Designing an antibody against a Corynebacterium mastitidis cytoplasmic protein

Target, a cytoplasmic protein from Corynebacterium mastitidis: MGIDHHRLYAETTELSESLPGAEVYSFTPGWEAARVCGKWFMLTTVLKEERIVILKAAPEDAMALRQMYREITTGYHMNKRHWITVRAGGGMSAELLRELVTDSYRAVLGTIPRSRRPLGWERYLA

Starting antibody Fv, numbered sequentially along each chain: VH: QVQLVQSGAEVKKPGASVKVSCKASGYTFTDFSMHWVRQAPGQGLEWMGWIDPEFDETNYTQMFQGRVTMTRDTSISTAYMEVSRLRSDDTAVYYCARPDEEVDVNTALAVWGKGTTVTVSS VL: QSALTQPPSASGSPGQSVTISCTGTSSDVEFGYDASWYQQHPGKAPKLMIYEVSKRPSGVPDRFSGSKSGNTASLTVSGLQAEDEADYYCSSIKSIRSYVFGGGTKLTVL

This is the structural model for those sequences.
């Protein structure tokens, strides 16, 4: 069963906030972002009365996800090779959404030198 | 090789329009936004706006609302920028530019055209 | 007025270091992630020197470095050479849908 707009926002922000060293914040009016060590892994806004969530993905995964899910398009205002836009809909289960958020966090975490990574990072890369 | 090839210099009278082209090669045209930046003689860089060629979505600075139109033709990988009702202070070099392939946010413009000089004189 | 403020000029002697600042002056501008720096020689298109605050594109010498502190980004050019004499622009997103350049800094190598 797919998620609705309310669950899309709530599940994304709640999970993002719970990840080691992650912070969800308002970075510009109408936009919230999650960052770890100063690097974004999630952005969210309302576009034409629709909640969207923007997440990082490996280029191959981003391409495959866009082909498999009508709820997934290229990253709005982001590098389309590395970012996807996720919308509510029948194909977007809460389980898939959590996996996509976690994978985005992993992708960003992997770019951070080990000495700078937050406490608890090992669960996500080891 | 990623390249942006711009159309040639233009001389225009006040009140006319100019349309500058920017042909992209060496990458998938719809994968990246295209930015337009101008520079008047002796002045700094001025961001005019961008187009997302996949969705034909644009955003312009307030200064250019109503006078600028950014379009594209995906079949020939070409972006266009048109300024109408030209004034003498529109005399500038107009650049197209594309974000770096590796940036997370489409803010770092790594690939630039050589610029198109537009002169508006009476 | 630009939302990014740079000093209009900077100078240094060959072999020295110079730092150029870029300060966000609008509540819409935050240098968390996306400050970039461009070098422009007369008659040429700008060249990207630094992106995402401190990263260098391939082919940019490591004597160019970027950093930030609060709402001020900095470009440092060490080991100054005559060829570094140019105009330098910072840039950032303003409100995710818009992009802004600083007013530029003319760097003179004495």
């Amino acid at each position: 069963m797919g998620i609705d707009h309310h669950r899309l926002y709530a599940e994304t922000t709640e999970l993002s906030e719970s990840l080691p060293g992650a912070e969800v914040y308002s970075f510009t009016p109408g936009w919230e972002a999650a960052r770890v060590c100063g690097k974004w892994f999630m952005l969210t806004t309302v576009l034409k009365e629709e909640r969207i969530v923007i997440l990082k993905a490996a280029p191959e995964d981003a391409m495959a996800l866009r082909q498999m899910y009508r709820e997934i398009t290229t990253g709005y205002h982001m590098n389309k090779r590395h970012w996807i836009t996720v919308r509510a809909g029948g194909g977007m289960s809460a389980e898939l959404l959590r996996e996509l958020v976690t994978d985005s966090y992993r992708a960003v975490l992997g770019t951070i030198p080990r000495s700078r990574r937050p406490l608890g990072w090992e669960r996500y890369l080891a | 090789q990623v390249q942006l090839v711009q159309s040639g210099a233009e001389v225009k009278k006040p009140g006319a329009s100019v349309k500058v082209s920017c042909k992209a090669s060496g990458y998938t045209f719809t994968d990246f936004s295209m930015h337009w930046v101008r520079q008047a003689p002796g002045q700094g860089l001025e961001w005019m706006g961008w187009i997302d060629p996949e969705f034909d979505e644009t955003n312009y600075t307030q200064m250019f609302q109503g006078r600028v139109t950014m379009t594209r033709d995906t079949s020939i990988s070409t972006a266009y920028m048109e300024v109408s009702r030209l004034r003498s202070d529109d005399t500038a070099v107009y650049y197209c530019a594309r974000p770096d392939e590796e940036v997370d946010v489409n803010t770092a413009l790594a690939v630039w055209g050589k610029g198109t000089t537009v002169t508006v004189s009476s | 007025q630009s939302a990014l403020t740079q000093p209009p000029s900077a100078s240094g002697s060959p072999g020295q270091s110079v730092t150029i600042s870029c300060t966000g002056t609008s509540s819409d501008v935050e240098f968390g992630y996306d400050a970039s720096w461009y070098q422009q020689h007369p008659g040429k298109a700008p060249k990207l020197m630094i992106y995402e605050v401190s990263k260098r594109p391939s082919g940019v010498p490591d004597r160019f470095s970027g950093s930030k502190s609060g709402n001020t980004a900095s470009l440092t050019v060490s080991g100054l050479q005559a060829e570094d004499e140019a105009d330098y622009y910072c840039s950032s997103i303003k409100s995710i849908r818009s992009y802004v350049f600083g007013g530029g800094t003319k760097l003179t190598v004495l």

All structures here are models, and every effect on binding is predicted from them rather than measured.

Trial 1. Light Glu30, in CDR-L1, forms a salt bridge with target Arg35. What happens with the swap light E30D?

Result: The design ranks better and becomes the parent, the base for further swaps. The shorter Asp30 loses the bridge and only grazes target Tyr25, Phe27, Arg35 and Trp40, so the contacts do not explain the gain.

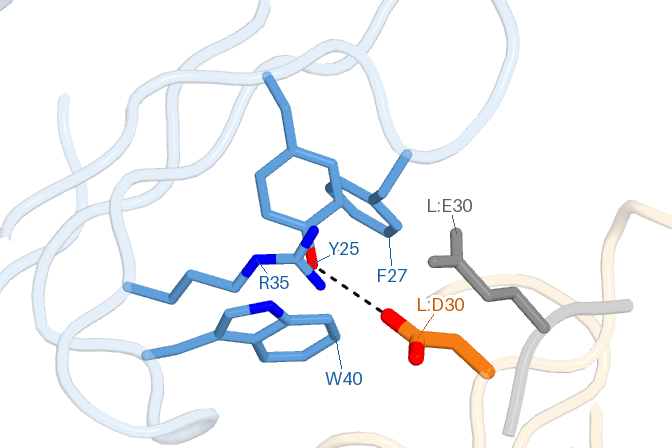
Light E30D near target Tyr25, Phe27, Arg35 and Trp40, with the old side chain gray, the new one orange and the target blue. Only one of the repeated predictions is pictured each time, with dashes for its possible hydrogen bonds; only those that persist from model to model count as bonds in the text.

Trial 2. Heavy Val105 (CDR-H3) packs against target Trp40 and Met78, and light Lys55 (CDR-L2) lies near target Lys39. In CDR-L3, Ser95 brushes target Thr28 and Arg97 rests on target His77. How does heavy V105S + light K55D + light S95G + light R97N fare?

Result: Computed binding goes up, and this becomes the parent. Asp55 forms a salt bridge with Lys39, Asn97 hydrogen-bonds to the His77 backbone, Ser105 keeps the Trp40 contact, and Gly95 touches little. Turning repulsion into attraction plausibly helps, though no swap is isolated.

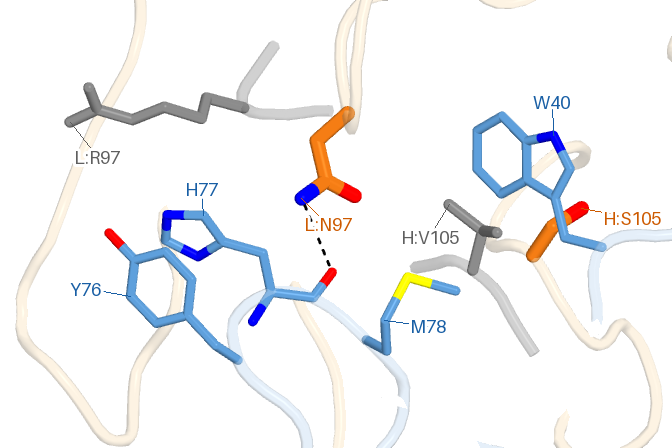
Heavy V105S and light R97N with target Trp40, Tyr76, His77 and Met78.

Trial 3. Heavy Glu101, in CDR-H3, packs against target Arg81 and His82 and pairs with the arginine's charge. What does heavy E101D do?

Result: Predicted affinity increases greatly, and the swap is carried forward. Asp101 keeps the Arg81 salt bridge and adds a hydrogen bond to target Asn79. The shorter side chain probably places its carboxylate where it can serve both partners.

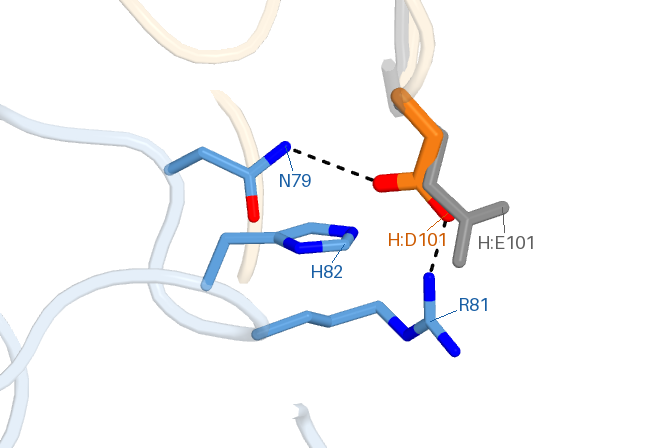
Heavy E101D with target Asn79, Arg81 and His82.

Trial 4. Heavy Phe55 (CDR-H2) packs against target Tyr76, and heavy Ser105 now only skims target Trp40, Met78 and Trp83. Light Asp55 pairs with target Lys39, while light Lys94 (CDR-L3) has no stable contact. What follows from heavy F55I + heavy S105T + light D55S + light K94A?

Result: The design ranks worse, so the parent stays. Thr105 packs against Trp40 and Met78, but Ile55 and Ala94 hold no steady contact, and Ser55 cannot keep the salt bridge. That lost charge pair is one possible cause.

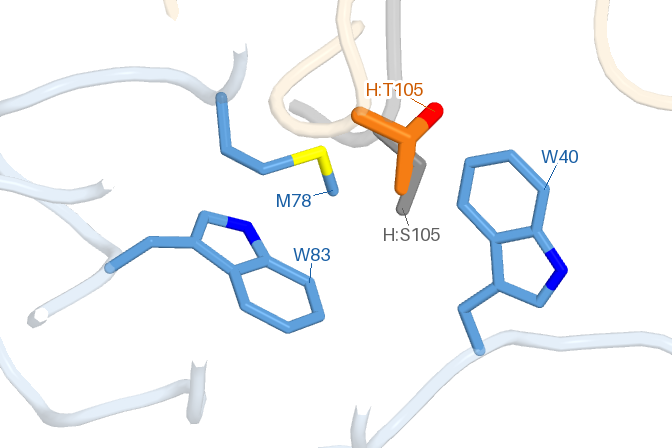
Heavy S105T with target Trp40, Met78 and Trp83.

Trial 5. Heavy Asp31 (CDR-H1) lies against target Lys80 and Arg81, and light Tyr33 (CDR-L1) against target Arg35 and Gly38. In CDR-L3, Gly95 grazes target Phe27 and Thr28, and Ile96 packs against target Phe27, Trp31 and His77. What about heavy D31G + light Y33S + light G95A + light I96F?

Result: The combination is computed to be strongly unfavorable and is dropped. Phe96 reaches further, to target Leu43 and Met78, while Ala95 makes little contact. Gly31 keeps only a backbone hydrogen bond to Lys80, and Ser33 just brushes Gly38. The lost packing may outweigh what the larger ring adds.

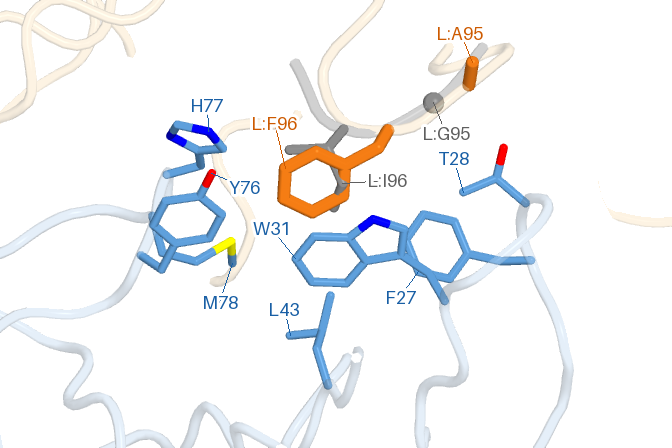
Light I96F and G95A with target Phe27, Thr28, Trp31, Leu43, Tyr76, His77 and Met78.

Trial 6. Heavy Asp104, in CDR-H3, forms a salt bridge with target Lys56, packs against target Asn79 and His82, and makes a backbone hydrogen bond with target Trp83. How does heavy D104P compare?

Result: Computed binding goes down sharply, and Asp104 stays. Proline keeps the Trp83 bond and touches Lys56 and His82, but has no charge to offer. Heavy Asp31 also loses its hold on target Lys80 and Arg81. The missing salt bridge is a likely cause, perhaps along with proline's constraint on the loop.

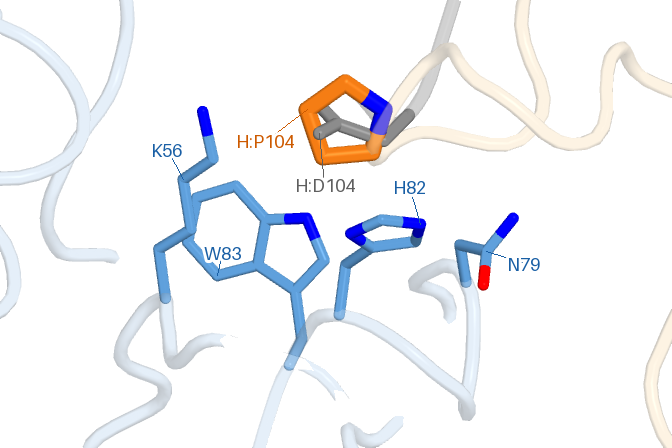
Heavy D104P with target Lys56, Asn79, His82 and Trp83.

Trial 7. Light Tyr33 rests on target Arg35 and Gly38. What is the effect of light Y33L?

Result: The design ranks about the same, and the parent is kept. Leu33 only skims target Tyr25 and Arg35, suggesting that the aromatic ring's packing contributes little.

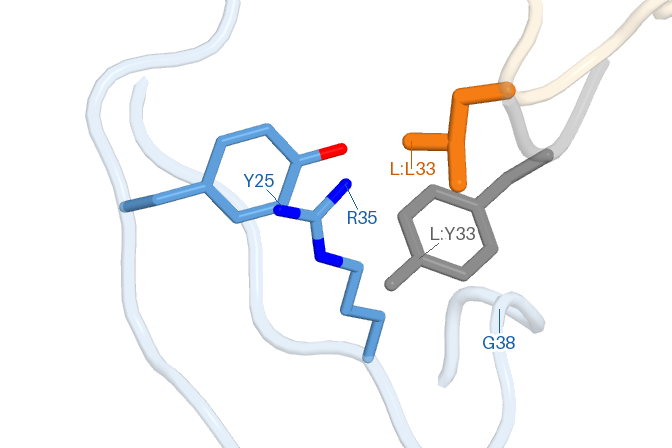
Light Y33L with target Tyr25, Arg35 and Gly38.

Trial 8. Heavy Glu54 (CDR-H2) hydrogen-bonds to target Thr74 and pairs with target Lys80, and heavy Ser105 sits loosely by target Trp40 and Met78. Light Asp55 pairs with target Lys39, and light Asn97 bonds to the target His77 backbone. Where does heavy E54D + heavy S105I + light D55N + light N97L land?

Result: It underperforms the parent in silico by a wide margin and is discarded. Asp54 keeps the Thr74 bond but loses its salt bridge, Asn55 loses contact, and Leu97 merely rests on His77. Ile105 packs against Trp40 and Met78, which apparently cannot offset the lost polar interactions.

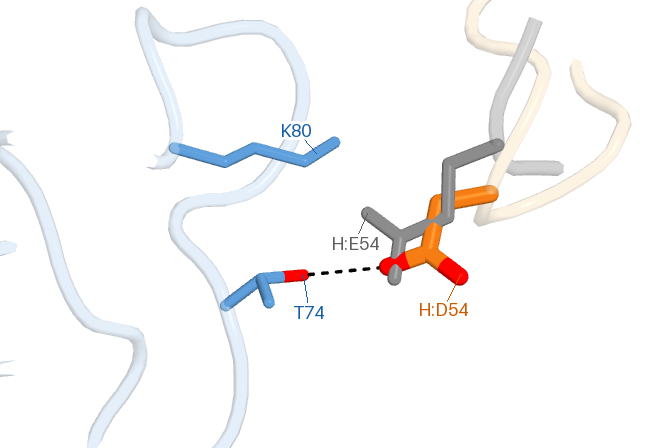
Heavy E54D with target Thr74 and Lys80.

Trial 9. Heavy Phe55 packs against target Tyr76. What does heavy F55I do on its own?

Result: Predicted affinity is essentially unchanged, and the parent stands. Ile55 also packs against Tyr76, so an aliphatic side chain seems sufficient. This swap alone is therefore unlikely to explain trial 4.

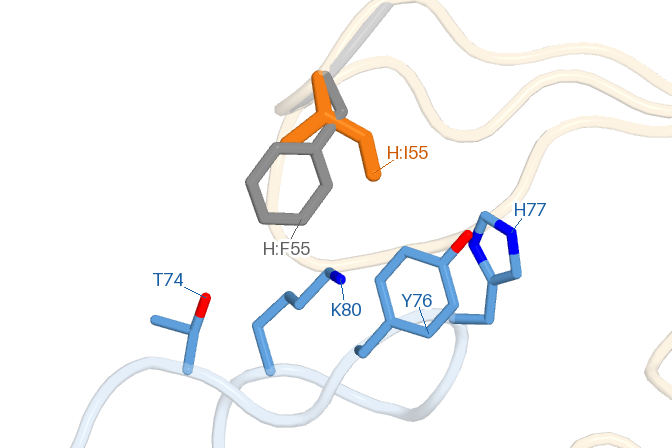
Heavy F55I with target Thr74, Tyr76, His77 and Lys80.

Trial 10. Heavy Asp101 engages target Asn79 and Arg81, and heavy Ser105 skims target Trp40, Met78 and Trp83. Light Tyr33 rests on target Arg35 and Gly38, and light Glu52 (CDR-L2) pairs with target Lys39. What comes of heavy D101V + heavy S105G + light Y33R + light E52Y?

Result: Predicted affinity decreases, and the swaps are set aside. Val101 only packs against target His82, Tyr52 lies against Gly38 and Lys39, and Gly105 remains peripheral. Arg33 brings positive charge close to Arg35. Removing acids and adding a base probably suits this positively charged surface poorly.

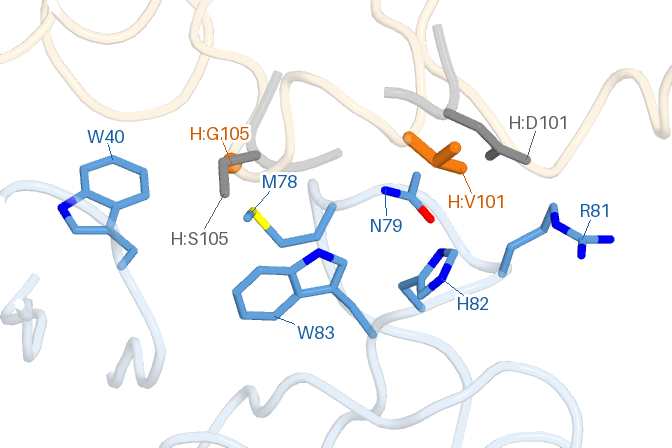
Heavy D101V and S105G with target Trp40, Met78, Asn79, Arg81, His82 and Trp83.

Trial 11. Heavy Thr30 (CDR-H1) brushes target Lys80, and heavy Glu57 (CDR-H2) hydrogen-bonds to target Tyr76 and His77. Light Gly95 grazes target Phe27 and Thr28, and light Ile96 packs against target Phe27, Trp31 and His77. How does heavy T30L + heavy E57Y + light G95A + light I96L rank?

Result: It ranks far worse, leaving the parent in place. Leu30 makes a backbone bond to Lys80, Ala95 packs against Thr28, and Leu96 adds target Trp40 and Leu43. Tyr57, however, keeps only packing against Tyr76. Its lost hydrogen bonds may matter, as may G95A, which was also part of trial 5.

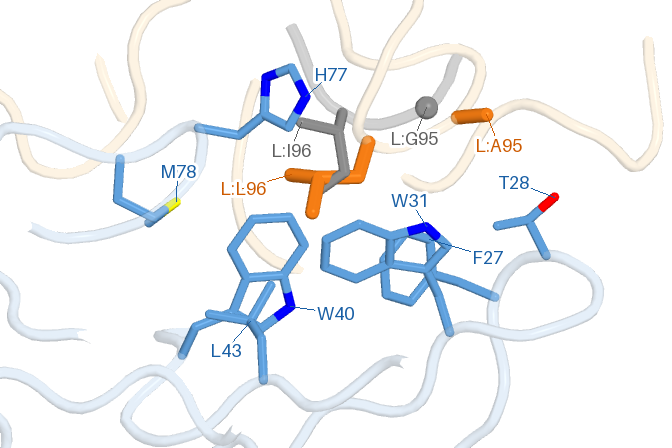
Light I96L and G95A with target Phe27, Thr28, Trp31, Trp40, Leu43, His77 and Met78.

Trial 12. Heavy Phe32, in CDR-H1, lightly touches target Asn79 and Arg81. What happens with heavy F32N?

Result: Computed binding holds about level, and the swap is not adopted. Asn32 hydrogen-bonds to Asn79, but heavy Glu54 loses its salt bridge to target Lys80 and heavy Asp101 its packing against Arg81. These changes may cancel.

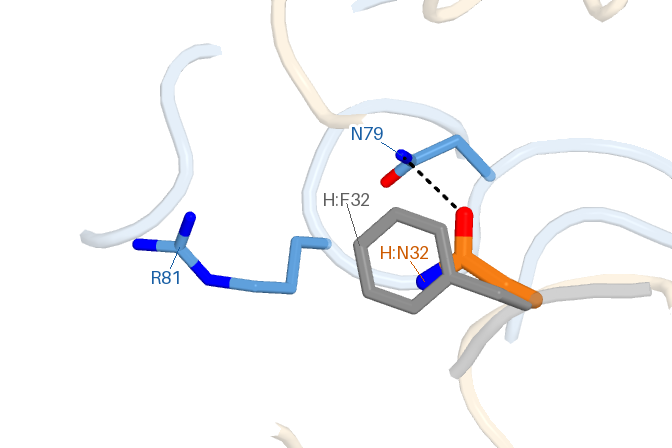
Heavy F32N with target Asn79 and Arg81.

Trial 13. Heavy Asp31 lies against target Lys80 and Arg81, and heavy Ser105 skims target Trp40, Met78 and Trp83. Heavy Asn106 (CDR-H3) and light Asn97 both hydrogen-bond to the target His77 backbone. What does heavy D31V + heavy S105T + heavy N106G + light N97Y bring?

Result: The set is computed to be highly unfavorable, and the parent remains. Val31 keeps a backbone bond to Lys80 and packing against Arg81, while Thr105 and Tyr97 both pack against Trp40. Gly106 has no stable contact, and neither asparagine's bond to His77 survives, which plausibly contributes to the drop.

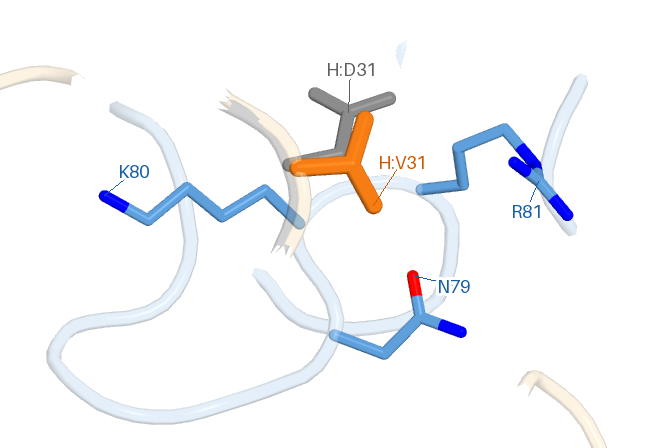
Heavy D31V with target Asn79, Lys80 and Arg81.

Trial 14. In the current parent, light Asp30 hydrogen-bonds to target Tyr25, packs against target Tyr25 and Phe27, and pairs with target Arg35. What does the reversal, light D30E, do?

Result: The ranking barely moves, so Asp30 stays. Glu30 has no steady contact, which suggests that these interactions count for little here and that trial 1's gain may depend on context.

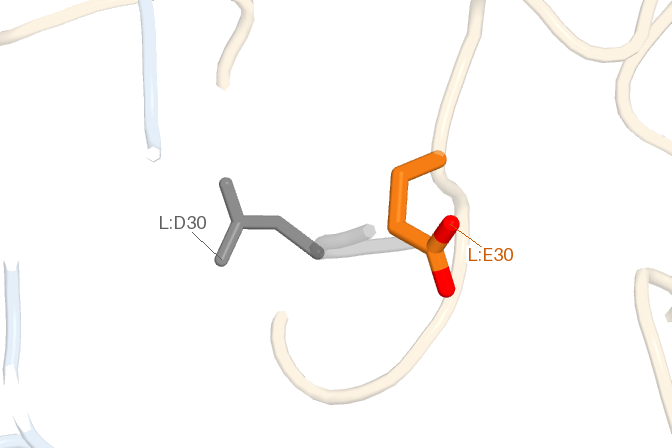
Light D30E, with the old binder laid onto the new pose and no target residue close enough to draw.

The best design is the parent from trial 3, carrying heavy E101D + heavy V105S + light E30D + light K55D + light S95G + light R97N. It ranks far better than the start, and its interface is predicted with confidence.

Final sequence: VH: QVQLVQSGAEVKKPGASVKVSCKASGYTFTDFSMHWVRQAPGQGLEWMGWIDPEFDETNYTQMFQGRVTMTRDTSISTAYMEVSRLRSDDTAVYYCARPDDEVDSNTALAVWGKGTTVTVSS VL: QSALTQPPSASGSPGQSVTISCTGTSSDVDFGYDASWYQQHPGKAPKLMIYEVSDRPSGVPDRFSGSKSGNTASLTVSGLQAEDEADYYCSSIKGINSYVFGGGTKLTVL

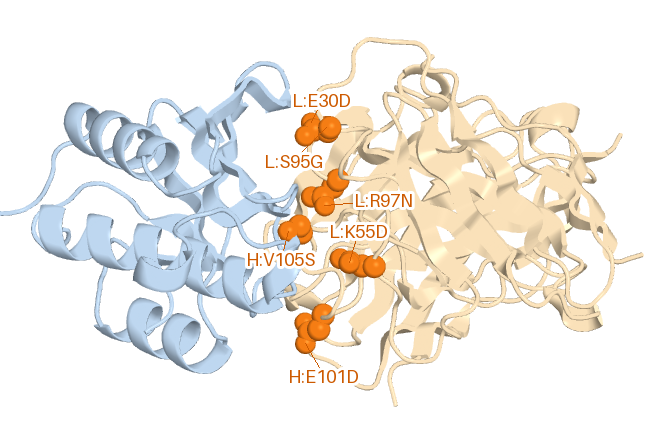
The whole final complex, with the target pale blue, the binder pale orange and side chains that differ from the start as orange spheres.

The predictions favor acidic side chains facing this target's lysines and arginines. The clearest evidence, from single swaps, is for heavy Asp101 at target Asn79 and Arg81, and heavy Asp104 at target Lys56. Grouped swaps give weaker support for light Glu52 and Asp55 at target Lys39, and heavy Glu54 at target Lys80.

Around target Tyr76 and His77, the models favor hydrogen-bonding partners: heavy Glu57, heavy Asn106 and light Asn97. Light Ile96 supplies hydrophobic packing against target Phe27 and Trp31. Heavy positions 32 and 55 and light positions 30 and 33 each tolerate the single alternative tried in the best design.

The predictions argue against proline at heavy 104, positive charge near target Lys39 or Arg35, and trading salt bridges or hydrogen bonds for hydrophobic bulk. Extra packing at heavy 105 or light 96 never rescues a design that gives up interactions elsewhere.